User: A tyrosine on one of the target's helices lies against two aromatic side chains of a nanobody. The target is a ParB-like nuclease domain-containing protein from Cytophagales. What happens as the nanobody is changed?

Target sequence: MNLKAQLLELIKAEELDLLSSHKTLSLPVIERIYKKMRLNLRFGSIQVDKDIILNGHHRYLASRLANFPVDQVPGIKTAAKELIEWQNVELVEDDWDTEAKIRYLNKEDARYNDMSLEELLAKLDTIN

Starting nanobody: EVQLVESGGGLVQPGGSLRLSCTASGMILEFYDMGWYRQAPGNQRELAATIFSYGRIDYADSVKGRFTISRDKNTVYLQMNSLKPEDTAVYYCHLQDEYGSRPLPDYWGQGTQVTVSS

Predicted complex (target, then binder):
């Protein structure tokens, strides 16, 4: 079952305890985070206001797929944030990250997790 | 180390214009989501405008059509036209990255005061 189908099943089963403030999310971004979570890389907290995600939507969905706990911290409250039920969030196939950003994030993630870029890339190749 | 420095605030009459600038040293702006938040006395800090790393731009309904966010290499801008007294606030430049594994880095500027008064 592909990643989109797994996410749709989580949404359908109502197993998501937080709500979105974004109408669309990028599946390729979620997948890259998910693979890093499967490698047990460290991830920072997501920002919430009560039960609404303010920042960290892609990390949240990836964490639920990977059964990877991510801490929650209060974010900066805003009057303009919309509450969006997950069944109304569009999971798009468009990759929101450029190749340059993907390389940048891999370098930063490797450093944060005390490995070389080469080590991280090699570990990522073992996932799938 | 990342530093965000805002400028361009000031006192302006209703209907006037201001252009805020935020300079980010030590980073590649295109890799981050950047935004302008504002906080009036007694209110919560609220989003005014965001420009995402992938190019999408979002505005709060209260400023749509009047404010324009843009960026170049090391600077993000907020062009504010048709200013109203309700726009009076401290405006903060904000930078974040939703996608990386490291702890969520909320980088905030010190804020710049915008006052719209006759």
């Amino acid at each position: 079952m592909n990643l989109k189908a797994q996410l749709l099943e989580l949404i359908k089963a109502e197993e998501l305890d937080l709500l979105s403030s974004h109408k669309t999310l990028s599946l390729p971004v979620i997948e890259r985070i998910y693979k890093k979570m499967r490698l047990n890389l460290r991830f920072g907290s997501i920002q919430v206001d009560k039960d609404i995600i303010l920042n960290g939507h892609h990390r949240y969905l990836a964490s639920r797929l990977a059964n990877f706990p991510v801490d929650q911290v209060p974010g900066i409250k805003t009057a303009a944030k919309e509450l969006i039920e997950w069944q109304n969030v569009e999971l798009v196939e468009d990759d929101w990250d450029t190749e340059a950003k993907i390389r940048y994030l891999n370098k930063e993630d490797a450093r944060y997790n005390d490995m070389s870029l080469e080590e991280l890339l090699a570990k990522l190749d073992t996932i799938n | 180390e990342v530093q965000l420095v805002e400028s361009g605030g000031g006192l302006v009459q209703p209907g006037g214009s201001l252009r805020l600038s935020c300079t980010a040293s030590g980073m590649i702006l295109e890799f981050y989501d950047m935004g302008w938040y504002r906080q009036a006395p007694g209110n919560q800090r609220e989003l005014a405008a965001t420009i995402f790393s992938y190019g999408r731009i979002d505005y709060a309904d209260s400023v749509k059509g009047r404010f324009t966010i843009s960026r170049d290499k090391n600077t993000v801008y907020l062009q504010m036209n048709s200013l109203k007294p309700e726009d009076t606030a401290v405006y903060y430049c904000h930078l974040q990255d939703e996608y990386g594994s490291r702890p969520l880095p909320d980088y905030w500027g010190q804020g710049t005061q915008v006052t719209v008064s006759s």

Model: That tyrosine is target Y104, and its neighbors are binder F31 and Y32, numbering sequentially along each chain. All structures here are computed, and the binding outcomes are predictions drawn from them. Each variant is compared with the parent sequence, the best design so far.

User: What does E98D do in the binder's CDR3?

Model: E98 touches target G56 and hydrogen-bonds with H57, H58 and R59. The predicted result is about even, so the parent stays. Aspartate loses the bond to R59 but keeps the rest, which may be enough.

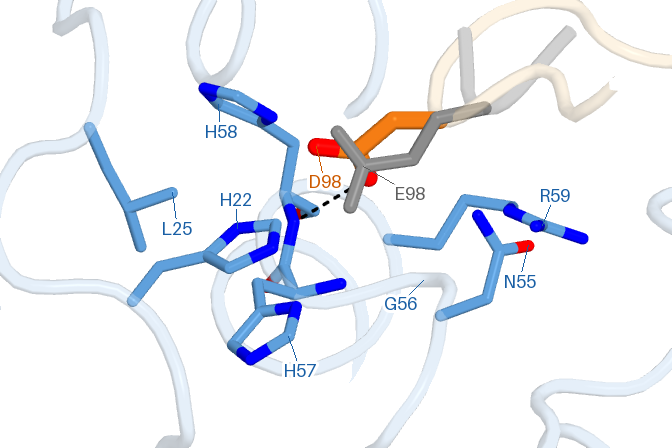
E98D near target H57, H58 and R59, with the old side chain gray, the new one orange and target residues blue. Each close-up shows one of several predicted models, with close polar atoms joined by dashes; a bond that most other predictions lack is treated as absent in the text.

User: And Q96R+S101V+P103G, all in CDR3?

Model: Q96 hydrogen-bonds to target N55, S101 to R42, D109 and N113, and P103 rests on Y112. The variant outperforms in silico and becomes the parent. R96 bonds to the target's L54 backbone, while V101 lies against K36, F43 and D109 and pairs backbones with G44. Valine may suit the nonpolar F43, and glycine may free the loop, but their contributions cannot be separated.

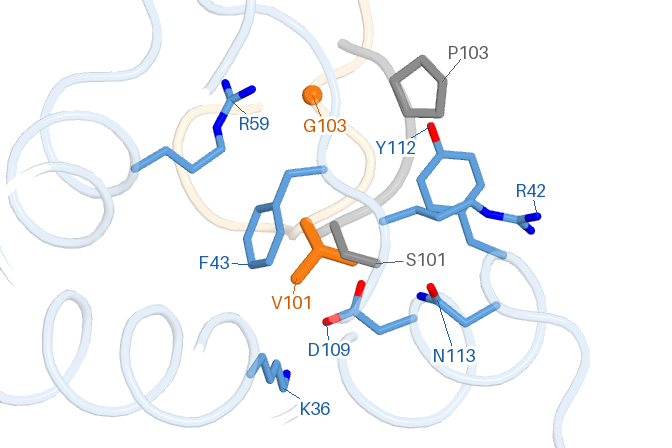
S101V and P103G near target K36, F43, D109 and Y112.

User: What about Y99K?

Model: This CDR3 tyrosine sits against target H58 and K101. Lysine is predicted to destabilize the complex severely. It touches target V29 and W96 instead, and binder V101 loses its backbone bond to G44. A positive charge is probably unwelcome among nonpolar residues and near target K101.

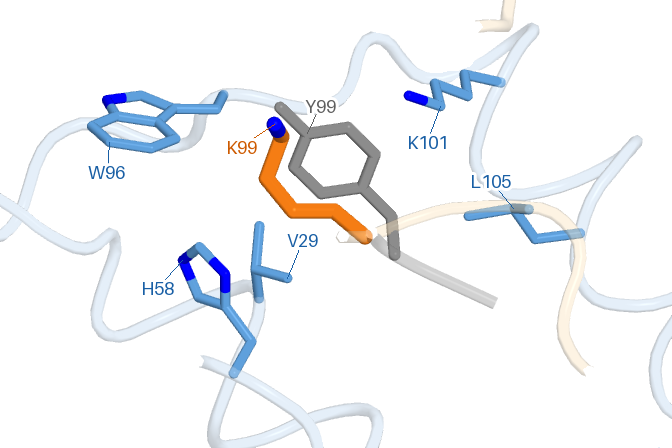
Y99K among target V29, H58, W96 and K101.

User: How does G100K+R102V+G103L fare?

Model: Both glycines only graze the target. R102 forms a salt bridge with target E108, pairs backbones with G44 and touches Y112, though it lies near the like-charged R111. The variant comes out far behind in the prediction. The binder shifts: L103 reaches target Y112, but K100 makes little contact and V102 none that lasts. Replacing two glycines may restrict the loop's shape.

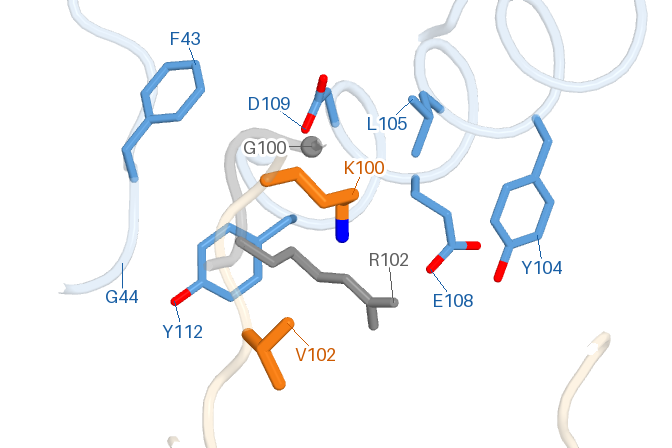
G100K and R102V near target F43, E108 and Y112.

User: What of L104F, further along CDR3?

Model: Binder L104 only brushes target Q47 and N55. The change is expected to hurt. Phenylalanine finds no stable partner, and the binder repositions, losing framework contacts with target T78 and A79 while making others. The contacts offer no clear cause.

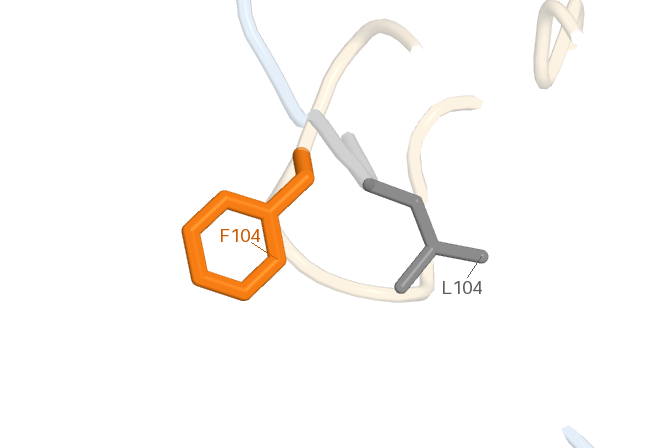
L104F, with the old binder overlaid on the new pose.

User: And Y99G?

Model: This removes the ring lying against target H58 and K101. The variant underperforms in silico. Glycine scarcely reaches target V29, I33 and L105, probably leaving a nonpolar patch unfilled.

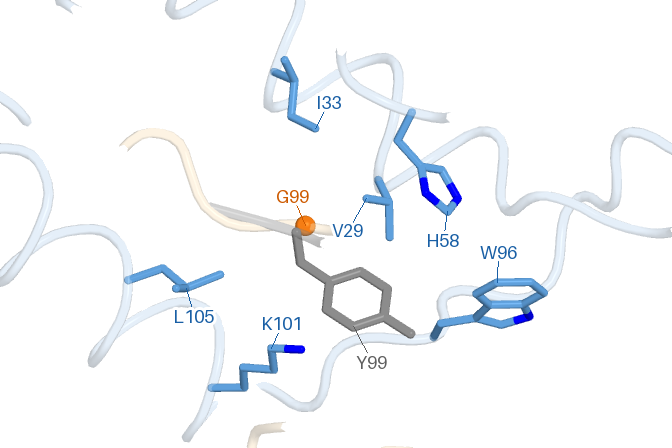
Y99G near target V29, I33, H58 and L105.

User: What happens with S53Q+Y99W+G103Y?

Model: In CDR2, S53 hydrogen-bonds to target K101. Y99 contacts H58 and K101, while G103 skims G44, S45 and R59. The combination is expected to hurt badly. Q53 keeps the bond, W99 meets target I33 and L105, and Y103 engages R42 and Y112, but the pose moves. Three larger side chains may be too much to accommodate.

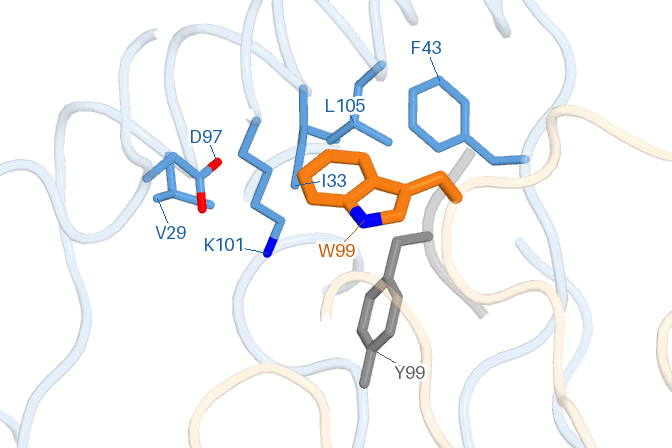
Y99W near target I33 and L105, with the old binder overlaid on the new pose.

User: And R96L+R102T?

Model: Binder R96 contacts target L54 and N55, and R102 contacts G44, E108 and Y112. The pair comes out behind in the prediction. Both replacements make only glancing contact, and the binder shifts. Lost hydrogen bonds may matter, though neither change is isolated.

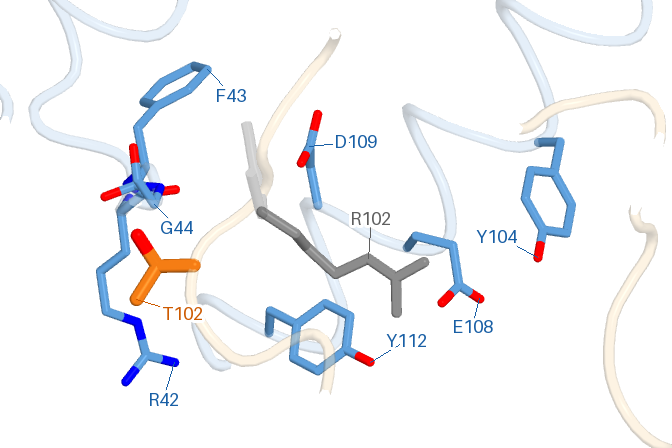
R102T near target G44, E108 and Y112.

User: What does Y32A do in CDR1?

Model: Y32 both packs against and hydrogen-bonds to target Y104. Alanine underperforms by a wide margin in silico. It has no lasting target contact, and binder Y99 loses its hold on target K101. Tyrosine's ring and hydroxyl together probably anchor this edge of the interface.

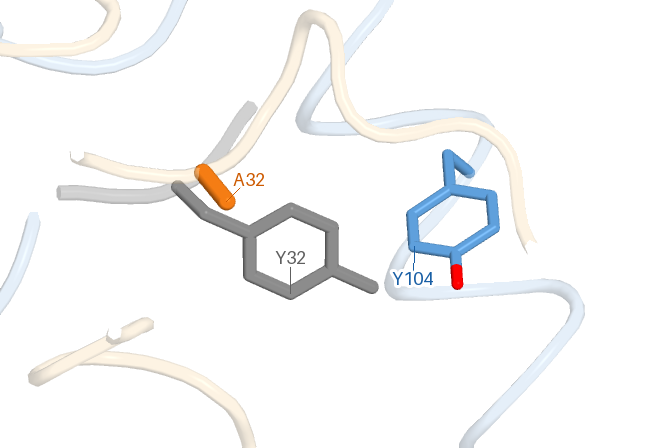
Y32A beside target Y104.

User: What about E98D in the current parent?

Model: Here E98 touches target N55 and hydrogen-bonds with H22, G56 and H57. The change is predicted to stabilize the complex and is carried forward. D98 keeps none of those contacts, but its backbone bonds to target R59. As the binder shifts, its D97 bonds to target N55 and Y99 reaches I33. The shorter side chain may let this version of the loop settle differently, so a once-neutral change can matter in a new context.

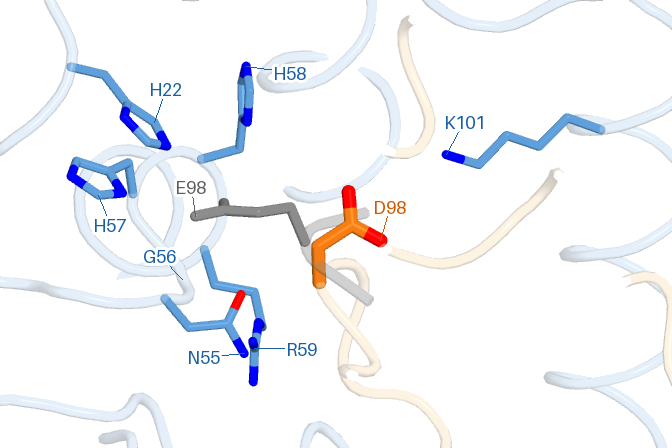
E98D near target H22, N55, H57 and R59.

User: And F31K+R96S+P105A?

Model: F31 in CDR1 lies across target A100, K101 and Y104. In CDR3, R96 touches target N55 and P105 touches Q47. The variant falls far behind in the prediction. No reliable pose emerges, so its contacts are unknown. Trading a ring for a positive charge beside target K101 is one plausible cause.

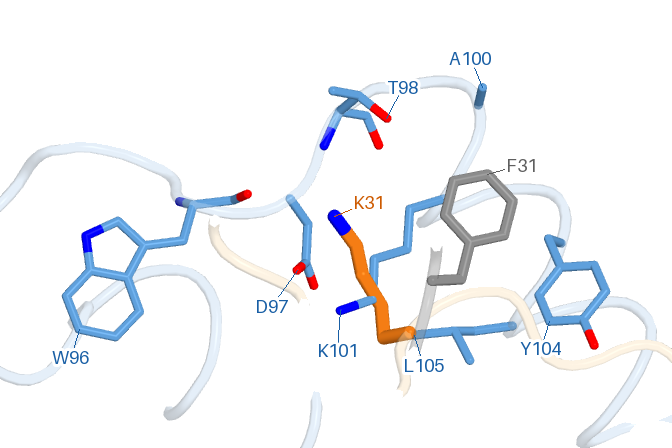
F31K near target A100, K101 and Y104, with the variant overlaid on the earlier pose.

User: How about Y54R+R102L?

Model: Y54 in CDR2 rests on target W96, and R102 lies between the attraction of E108 and the repulsion of R111. The pair comes out ahead in the prediction and joins the parent. R54 still covers target W96, perhaps through a cation-π interaction. L102 makes only light contact, giving up the salt bridge but also the repulsion. Either change could be responsible, but the salt bridge looks dispensable here.

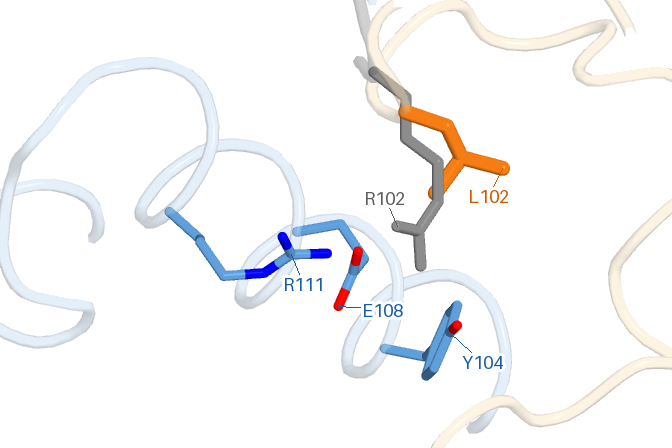
R102L near target E108 and R111.

User: And F31Y+R54N+L102Q?

Model: F31 covers target A100, K101 and Y104, R54 covers W96, and L102 brushes E108, R111 and Y112. These changes are predicted to destabilize the complex greatly. Y31 keeps the same partners, N54 bonds to the target's W96 backbone, and Q102 engages Y112. The pose shifts, and binder I28 leaves target Y104. Lost packing on the two target rings may outweigh the new hydrogen bonds.

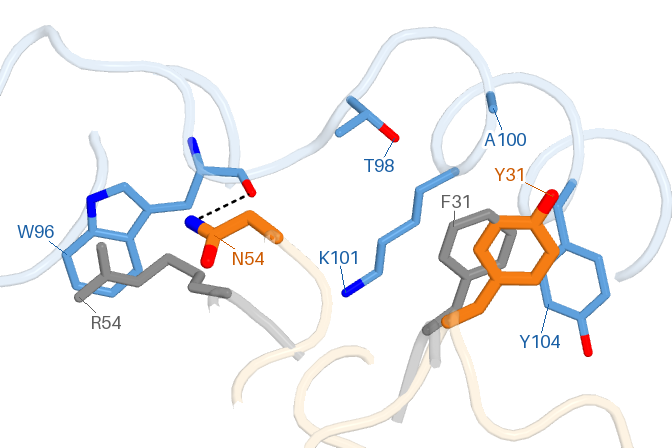
F31Y and R54N near target W96, K101 and Y104.

User: What does F52S do?

Model: This CDR2 phenylalanine has no persistent target contact. The change is expected to help, and it enters the parent sequence. Serine has no such contact either, so the interface does not explain the gain.

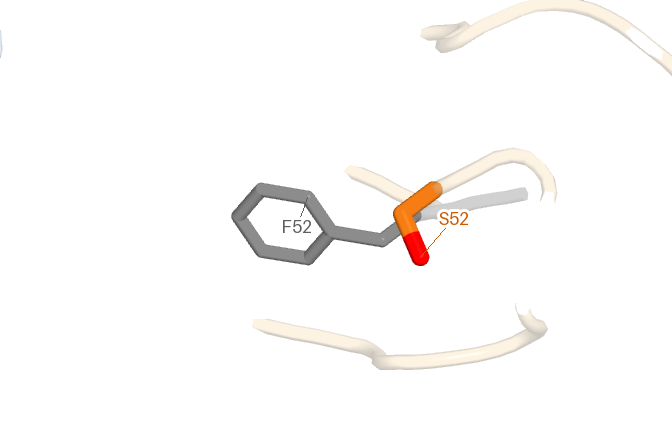
F52S, with no target residue close enough to draw.

User: And F31S+G100L?

Model: F31 lies on target A100, K101 and Y104, and G100 pairs backbones with G44. The variant underperforms heavily in silico. Its pose is too uncertain to read. Losing the ring or crowding the glycine's position could each explain that.

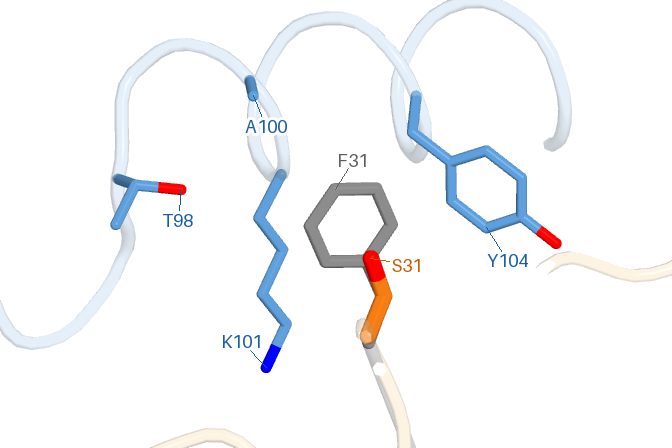
F31S near target A100, K101 and Y104, with the variant overlaid on the earlier pose.

User: Which design is best overall?

Model: The one carrying F52S+Y54R+Q96R+E98D+S101V+R102L+P103G. It comes out far ahead of the start in the prediction, with a confidently modeled interface.

Final nanobody: EVQLVESGGGLVQPGGSLRLSCTASGMILEFYDMGWYRQAPGNQRELAATISSRGRIDYADSVKGRFTISRDKNTVYLQMNSLKPEDTAVYYCHLRDDYGVLGLPDYWGQGTQVTVSS

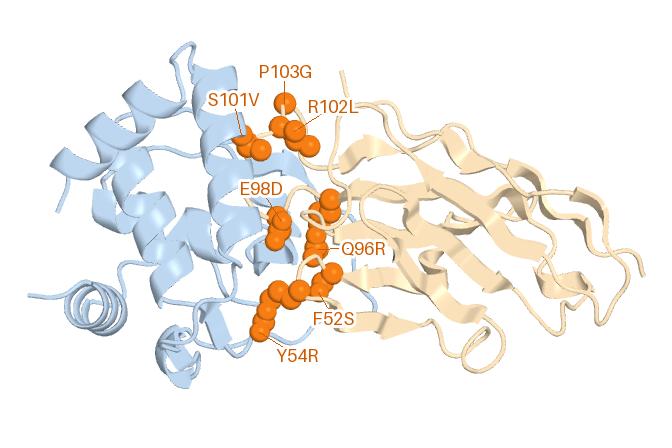
The final complex, with the target pale blue, the binder pale orange and changed side chains as orange spheres.

User: So what does this target want from a binder?

Model: The predictions favor aromatic side chains around target Y104: binder Y32, with its hydrogen-bonding hydroxyl, and probably F31, which is only ever changed alongside other residues. They also favor Y99, whose ring ends up against target I33, F43 and L105 while it hydrogen-bonds to K36 and D109.

In the best model, a short acidic D98 pairs with target K101, G100 bonds to the G44 backbone, and a compact nonpolar V101 meets E108, D109 and Y112. Long arginines at binder positions 54 and 96 lie on target W96 and N55. Support for the arginines, G100 and V101 comes only from combined changes.

The predictions argue against stripping the rings from binder positions 32 and 99, putting lysine at 99, or placing phenylalanine at 104. More tentatively, they discourage bulky replacements for the glycines at 100 and 103.